Nanobody design against chemotaxis protein CheW

The target is chemotaxis protein CheW from Bacteria candidate phyla.

Target sequence: MCGRSGLKMANRQIIVFFLENKRYGVEIENVNDIYEKMESVRVPNTDEFIDGIINLRGDVVTLINLKKRLKVDRVKEEENIIICEMNKDKFGLTVDGIDGIIRLEKNENETPTDSGFIKGFIEKDGKQIIIIDLKKILTKN

Starting nanobody (the binder), numbered sequentially like the target: QVQLVESGGGLVQVGGSLRLSCVVSGSTSPGVLMGWYRQAPGKRREMVADILNTGGTDYAGSVKGRFTISRDNAKKTSYLQMNNVKPEDTGVYYCRLLRGGSYWGQGTQVTVSS

In silico complex, binder last:
């Protein structure tokens, strides 16, 4: 009788990016693309964390400044936009830079939390990565 | 309509080489991630290699050092260079595009013969 033989694969893929000197992550399943920062049009009477809108190949996309949304001090210049989509809503997150992608294997140590816009923390290769709750980023309390 | 079309599969002898290609059509963007997965008979589909549009790569341990993923964003194409192939590399190879969700190709058969 053949025993179980398996190639273990990562269960989740996370895009890792910087806000200042800390690593943050979002589930890659919700990411459409990554661009260098581009000029946006400011929209009056929007929340302070809205940088404005951009025209992305005919789509109007709202840019959320993630440092402002999370109330992180803004010393470094934001250099990238991560285009996300949830429930057919397309939006952009302005971030400082892209670190890369990681895979979380089965039973990866993730410490869940329900604190503001953060759904958990993981540690991989000696680095802490703060996992963002994209649904909460879009929805205001 | 986004479509992914794999090509380059076929029969290859143990120790040989093969190059797979995947062309994305119906999209205005090459997507954030292009990848290759494979499925052998009776087994689950497994990741082989991934590449971000910014150039970062990741490989399954079983293929690292033998396979190389690359992409041409202008042509919306990914490539999988398979070198020093082994019998366990036999399977259907699927192209994956991640762009607000996963898109998959129909697959291309790779058969490694001794």
């Amino acid at each position: 009788m053949c025993g179980r033989s398996g190639l273990k694969m990562a269960n989740r893929q996370i895009i890792v990016f910087f806000l200042e000197n800390k690593r943050y992550g979002v589930e890659i399943e919700n990411v459409n693309d990554i661009y260098e920062k581009m000029e946006s049009v400011r929209v009056p009477n929007t929340d302070e964390f809205i940088d404005g809108i951009i025209n992305l190949r005919g789509d109007v996309v709202t840019l959320i400044n993630l440092k402002k949304r999370l109330k992180v001090d803004r010393v470094k210049e934001e250099e990238n936009i991560i285009i996300c989509e949830m429930n057919k809503d397309k939006f952009g997150l302005t971030v400082d830079g892209i670190d890369g992608i990681i895979r979380l294997e089965k039973n990866e140590n993730e410490t869940p939390t329900d604190s503001g816009f953060i759904k958990g923390f993981i540690e991989k290769d000696g680095k802490q990565i703060i996992i963002i709750d994209l649904k909460k980023i879009l929805t205001k309390n | 309509q986004v479509q992914l079309v794999e090509s380059g599969g076929g029969l290859v002898q143990v120790g040989g080489s093969l190059r797979l290609s995947c062309v994305v059509s119906g999209s205005t963007s090459p997507g954030v991630l292009m990848g290759w997965y494979r499925q052998a008979p009776g087994k689950r589909r497994e990741m082989v290699a991934d590449i971000l549009n910014t150039g970062g790569t990741d490989y399954a341990g079983s293929v690292k050092g033998r396979f190389t993923i690359s992409r041409d964003n202008a042509k919306k194409t990914s490539y999988l260079q398979m070198n020093n192939v082994k019998p366990e590399d036999t399977g259907v190879y699927y192209c994956r595009l991640l762009r607000g969700g996963s898109y998959w190709g129909q697959g291309t058969q790779v058969t490694v013969s001794s």

All structures and binding outcomes here come from prediction, and none has been measured.

Trial 1. N53S changes binder Asn53 in CDR2, which hydrogen-bonds to target Asp33 and the backbone of target Ile34. For this variant, the predicted strength of binding grows. Ser53 only grazes Ile34, while the backbone of binder Gly31 picks up a hydrogen bond to Asp33. The shorter side chain may let CDR1 settle against this target strand. N53S joins the baseline, the best design so far.

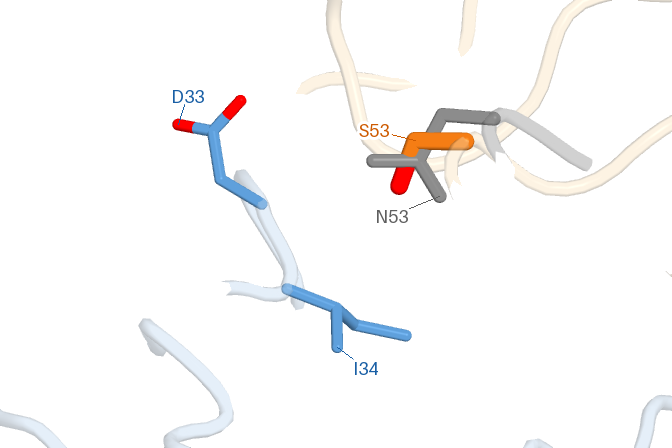
N53S beside target Asp33 and Ile34, with the old side chain in gray, the new one in orange and target residues in blue. Here and below, any dashes link polar atoms that lie close in one sampled model; only those that persist from model to model count as bonds in the text.

Trial 2. R99G removes a CDR3 arginine that rests against target Asn32 and lies near the like charge of target Lys90. Its probable effect on binding is a large impairment. The variant has no reliable docked position. Losing the packing, or making the loop more flexible, may cost more than any relief from repulsion.

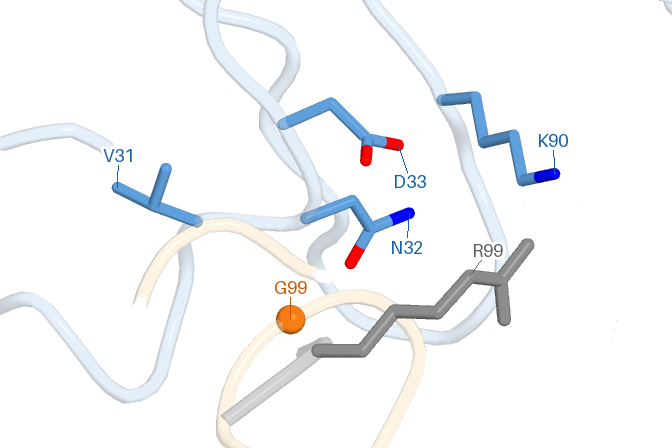
R99G, laid onto the earlier design's pose, with target Val31, Asn32, Asp33 and Lys90.

Trial 3. G31A and G101S replace binder Gly31 in CDR1, whose backbone bonds to target Asp33, and Gly101 in CDR3, which brushes target Glu29. In this variant, predicted recognition of the target is far poorer. No convincing complex emerges. Either loop may need glycine's small size or backbone freedom, but the paired swaps cannot show which.

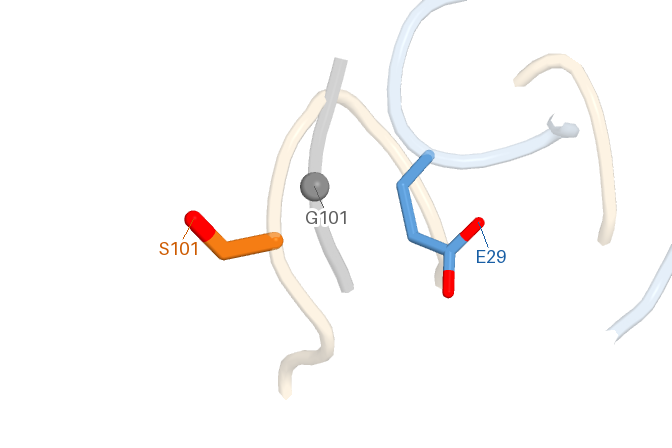
G101S beside target Glu29.

Trial 4. S29Y puts an aromatic ring in place of binder Ser29 in CDR1, a hydrogen-bond partner of target Asp33. With S29Y in place, predicted binding falls. Tyr29 lies against target Arg57, and binder Ser53 now bonds to Asp33. However, the serine's own bond is gone, as are the backbone bonds from binder Thr28 to Arg57 and from binder Gly31 to Asp33. In this setting the ring seems not to repay the disruption to CDR1.

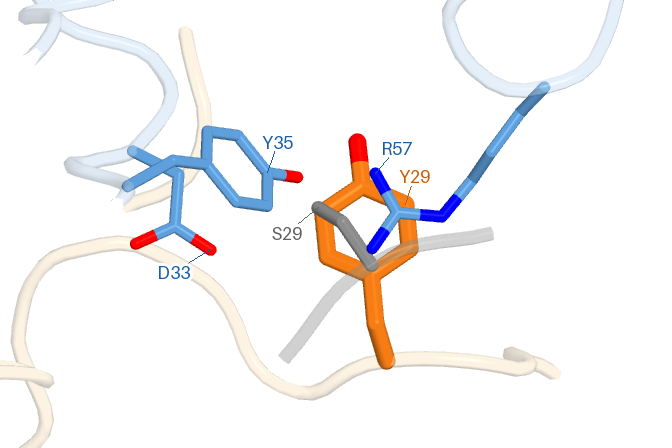
S29Y with target Asp33, Tyr35 and Arg57.

Trial 5. S29F replaces the same binder serine, still bonded to target Asp33 in the baseline, with phenylalanine. The computed strength of binding shrinks sharply, and the binder cannot be placed with confidence. Unlike serine and tyrosine, phenylalanine offers no hydrogen-bonding group, which may suit this polar patch poorly.

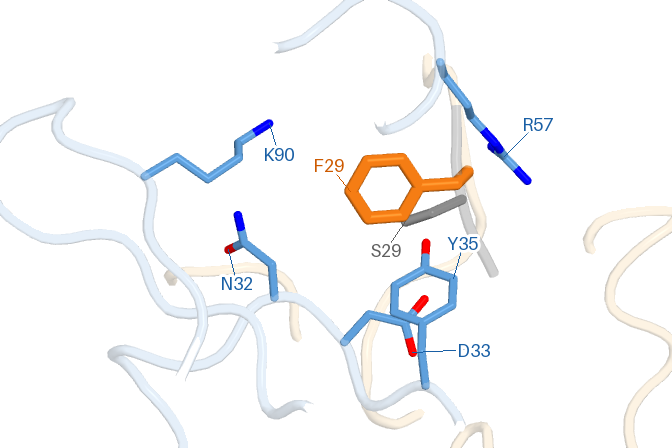
S29F with target Asn32, Asp33, Tyr35, Arg57 and Lys90.

Trial 6. G56I adds a branched hydrophobic side chain at binder Gly56, a CDR2 position with no lasting target contact. The probable effect on binding is an improvement. Ile56 packs against target Ile98 and Gly100, and binder Ser53 bonds to target Asp33. CDR1 loses its hydrogen bonds from Thr28, Ser29 and Gly31, but covering a nonpolar patch on the target strand appears to outweigh that. G56I enters the baseline.

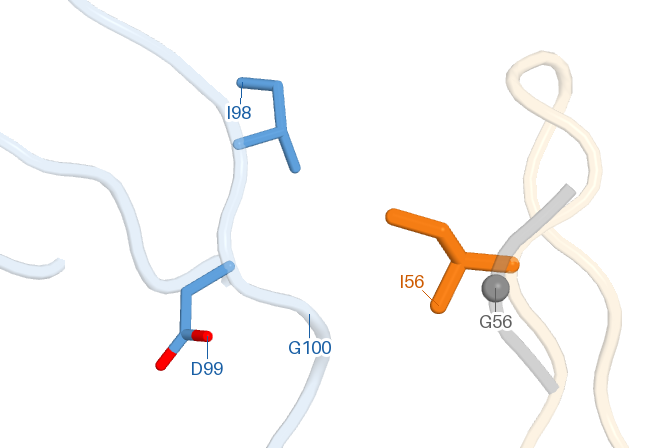
G56I with target Ile98, Asp99 and Gly100.

Trial 7. G31A, now alone, adds a methyl group to binder Gly31, which lightly touches target Asn32 and Asp33. Predicted recognition of the target is poorer. Ala31 makes no stable contact. Its neighbor Val32 loses both its packing on target Val31 and its backbone bond with target Asn32, and binder Ile56 slips off target Gly100. Glycine probably permits the loop shape that seats Val32.

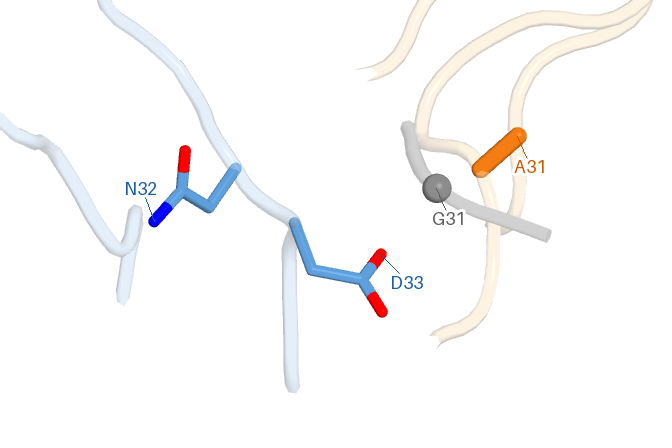
G31A beside target Asn32 and Asp33.

Trial 8. I56V shortens binder Ile56, which sits against target Ile98 and Gly100. With I56V in place, modelled binding falls. Val56 only just reaches Gly100, and a new salt bridge between binder Arg44 and target Glu105 does not compensate. Hydrophobic character alone seems insufficient here without isoleucine's reach.

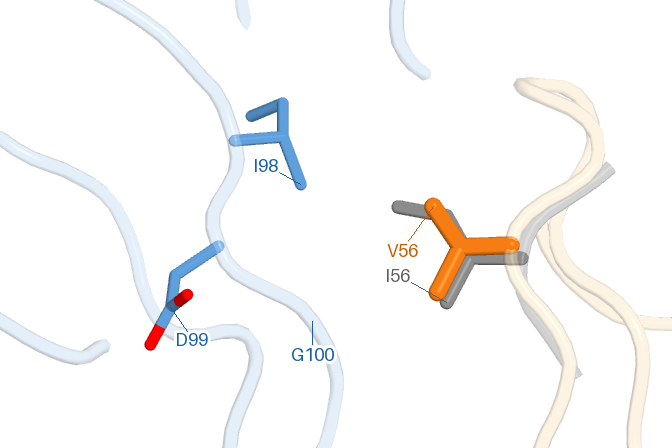
I56V with target Ile98, Asp99 and Gly100.

Trial 9. V32K places a charge at binder Val32 in CDR1, which nestles among target Ile28, Val31, Asn32, Asp33 and Ile34 and shares a backbone hydrogen bond with Asn32. The predicted strength of binding shrinks greatly. Lys32 bonds to the backbones of target Ile28 and Val31, but gives up the Ile34 contact and the backbone pairing. Binder Ser53 gains a bond to the Ile34 backbone, while binder Ile56 leaves target Gly100. This enclosed site probably needs a compact nonpolar residue.

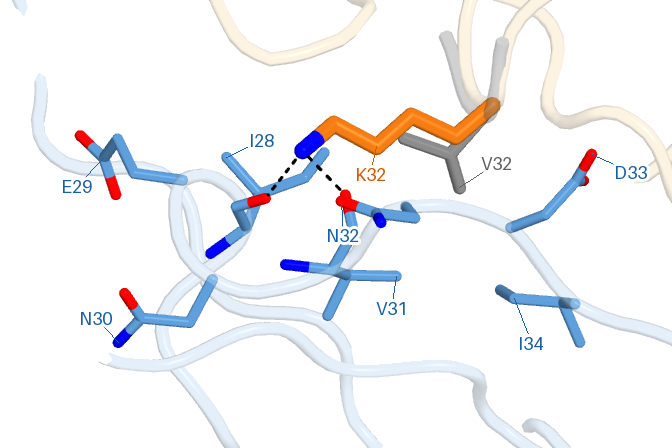
V32K with target Ile28, Glu29, Asn30, Val31, Asn32, Asp33 and Ile34.

Trial 10. T28D introduces an acid at binder Thr28 in CDR1, which has no consistent target contact in the baseline. For binding, this is a probable wash. Asp28 only skims target Arg57, so the opposite charges seem too loosely paired to matter. The baseline keeps threonine.

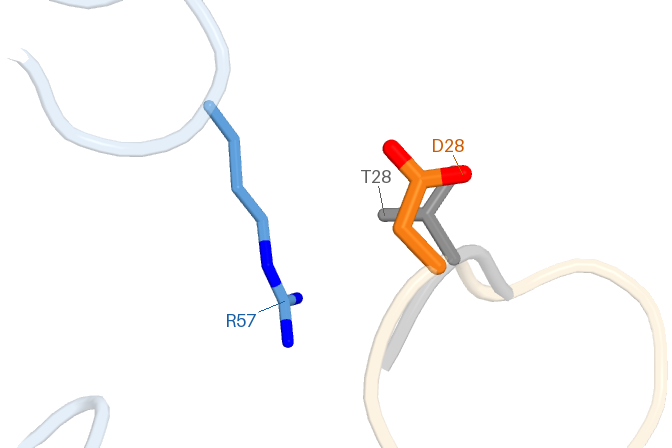
T28D beside target Arg57.

Trial 11. I56E puts an acid in place of binder Ile56, which covers target Ile98 and Gly100. Predicted recognition of the target is much poorer. Glu56 scarcely meets Ile98, and added contacts from binder Gly31, Leu52 and Ser53 do not rescue the design. A carboxylate is likely a poor match for this nonpolar patch, and the adjacent target Asp99 may repel it.

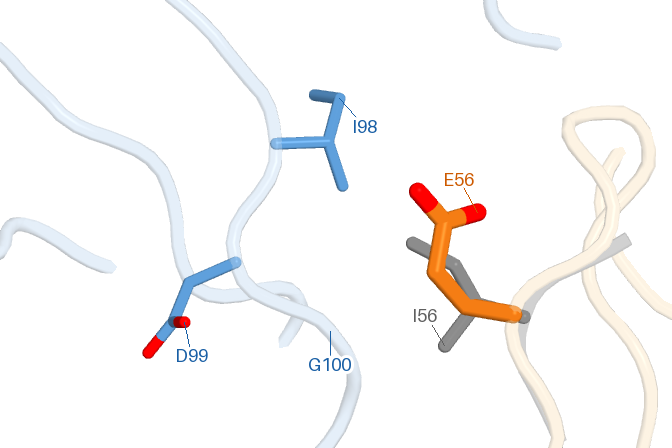
I56E with target Ile98, Asp99 and Gly100.

Trial 12. S29Y and G100S change binder Ser29, now only brushing target Asp33, and binder Gly100 in CDR3, which grazes target Glu29 and Asn32. With both in place, predicted binding rises. Tyr29 hydrogen-bonds to Asn32 and packs against it and target Arg57. Ser100 pairs its backbone with that of target Val31, and both touches and hydrogen-bonds to target Glu85.

Tyrosine may cost less than in trial 4 because the CDR1 bonds it displaced then are already absent. Ser100 could also account for the gain, so neither swap gets sole credit. Both pass into the baseline.

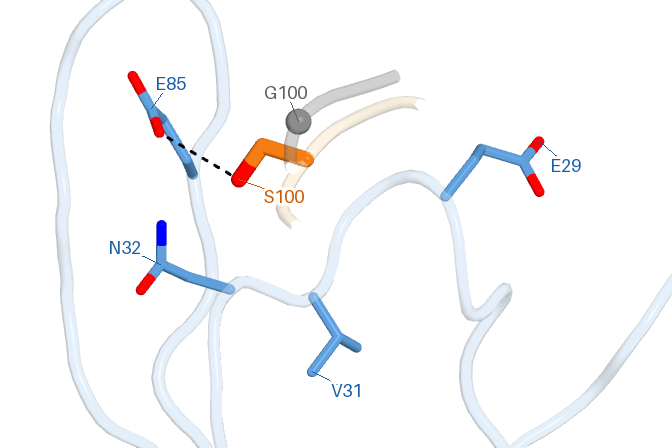
G100S with target Glu29, Val31, Asn32 and Glu85.

Trial 13. G31L and D50T replace binder Gly31, in light contact with target Asn32 and Asp33, and binder Asp50 in CDR2, which hydrogen-bonds to target Gln13. The expected strength of binding shrinks drastically, and no dependable binding arrangement is found. Leucine may distort CDR1, as alanine seemed to, and threonine may fail to hold Gln13. The two effects cannot be separated.

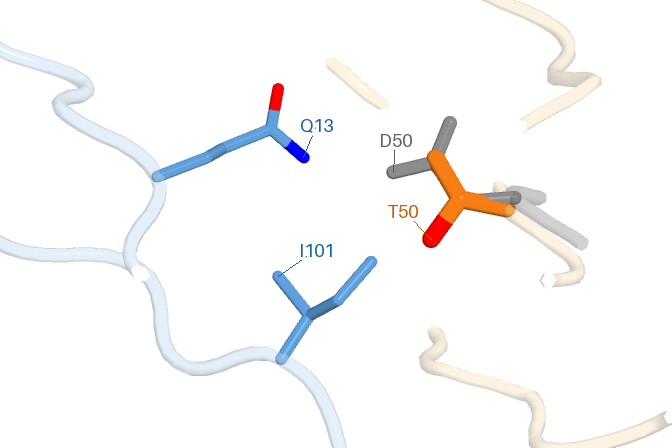
D50T with target Gln13 and Ile101.

Trial 14. L98K places a charge at binder Leu98 in CDR3, which leans on target Ile28. The probable effect on binding is an improvement. Lys98 keeps that contact, adds packing on target Glu29 and hydrogen-bonds to the backbones of target Ile28 and Val31. Binder Asp58 gains contact with target Ile101, and the backbone of binder Tyr59 bonds to target Arg103. In exchange, Tyr29 loses its bond to target Asn32, and Ser100 loses its backbone pairing and its packing on target Glu85.

Lysine's carbon chain probably stands in for leucine while its amine satisfies backbone carbonyls. Lys32 reached the same backbones in trial 9, but from position 98 this is possible without sacrificing binder Val32. L98K joins the baseline.

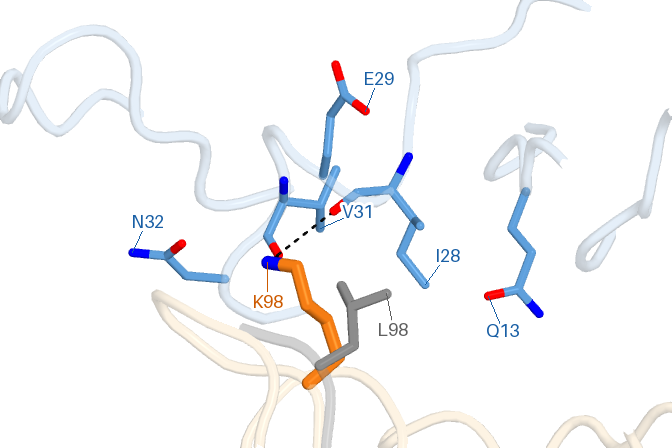
L98K with target Gln13, Ile28, Glu29, Val31 and Asn32.

Trial 15. Y29H puts a smaller ring in place of binder Tyr29, which lies against target Arg57. Predicted recognition of the target is essentially intact. His29 keeps the Arg57 contact and adds a hydrogen bond to target Asp33, with no clear net gain. Either polar ring seems acceptable, and the baseline keeps tyrosine.

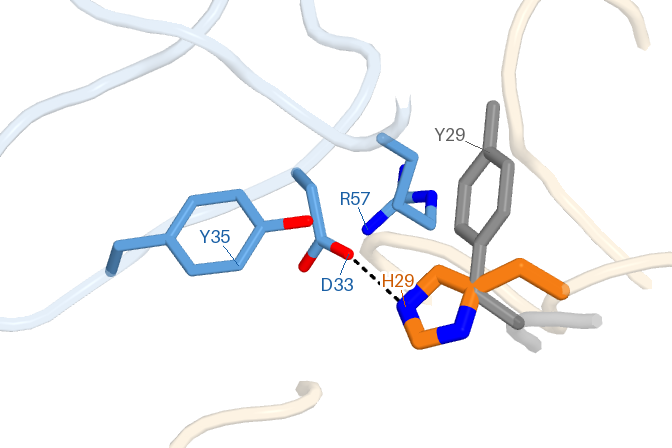
Y29H with target Asp33, Tyr35 and Arg57.

The best design overall is the one from trial 14, carrying S29Y, N53S, G56I, L98K and G100S. It is predicted to bind far better than the start, with a confidently modelled interface.

Final sequence: QVQLVESGGGLVQVGGSLRLSCVVSGSTYPGVLMGWYRQAPGKRREMVADILSTGITDYAGSVKGRFTISRDNAKKTSYLQMNNVKPEDTGVYYCRLKRSGSYWGQGTQVTVSS

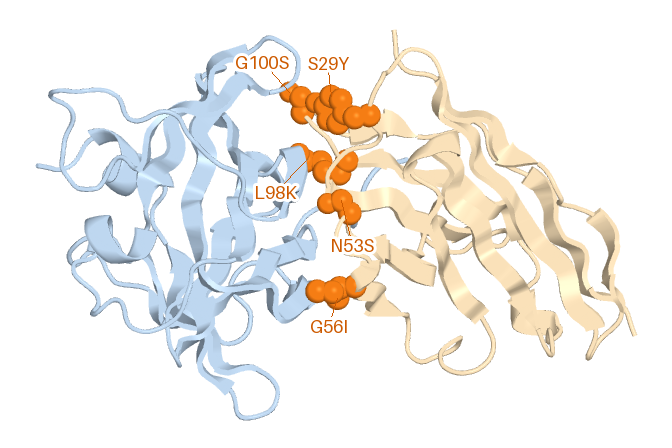
The final complex, with the target in pale blue, the binder in pale orange and side chains that differ from the start as orange spheres.

The predictions favor a binder that grips two parts of CheW. Along target Ile28 to Ile34, they favor compact, nonpolar Val32 on the binder, glycine just before it, a small polar Ser53, and Lys98 reaching the target backbone. On the target strand from Ile98 to Arg103, they favor a hydrophobic residue with isoleucine's reach at binder position 56.

Binder Leu33, Met47 and Leu52 supply further packing, Asp58 forms a salt bridge with target Arg103, and Asp50 and Arg96 hold target Gln13, although none of these is tested alone. Binder Ser100 bonds to target Glu85, and in that setting position 29 accepts tyrosine or histidine against target Arg57.

On the binder, the predictions argue against lysine at 32, valine or glutamate at 56, added bulk at 31, glycine in place of Arg99 and, at least in the early setting, phenylalanine at 29. They do not reward new polar contacts that come at the expense of packing by Val32 or Ile56.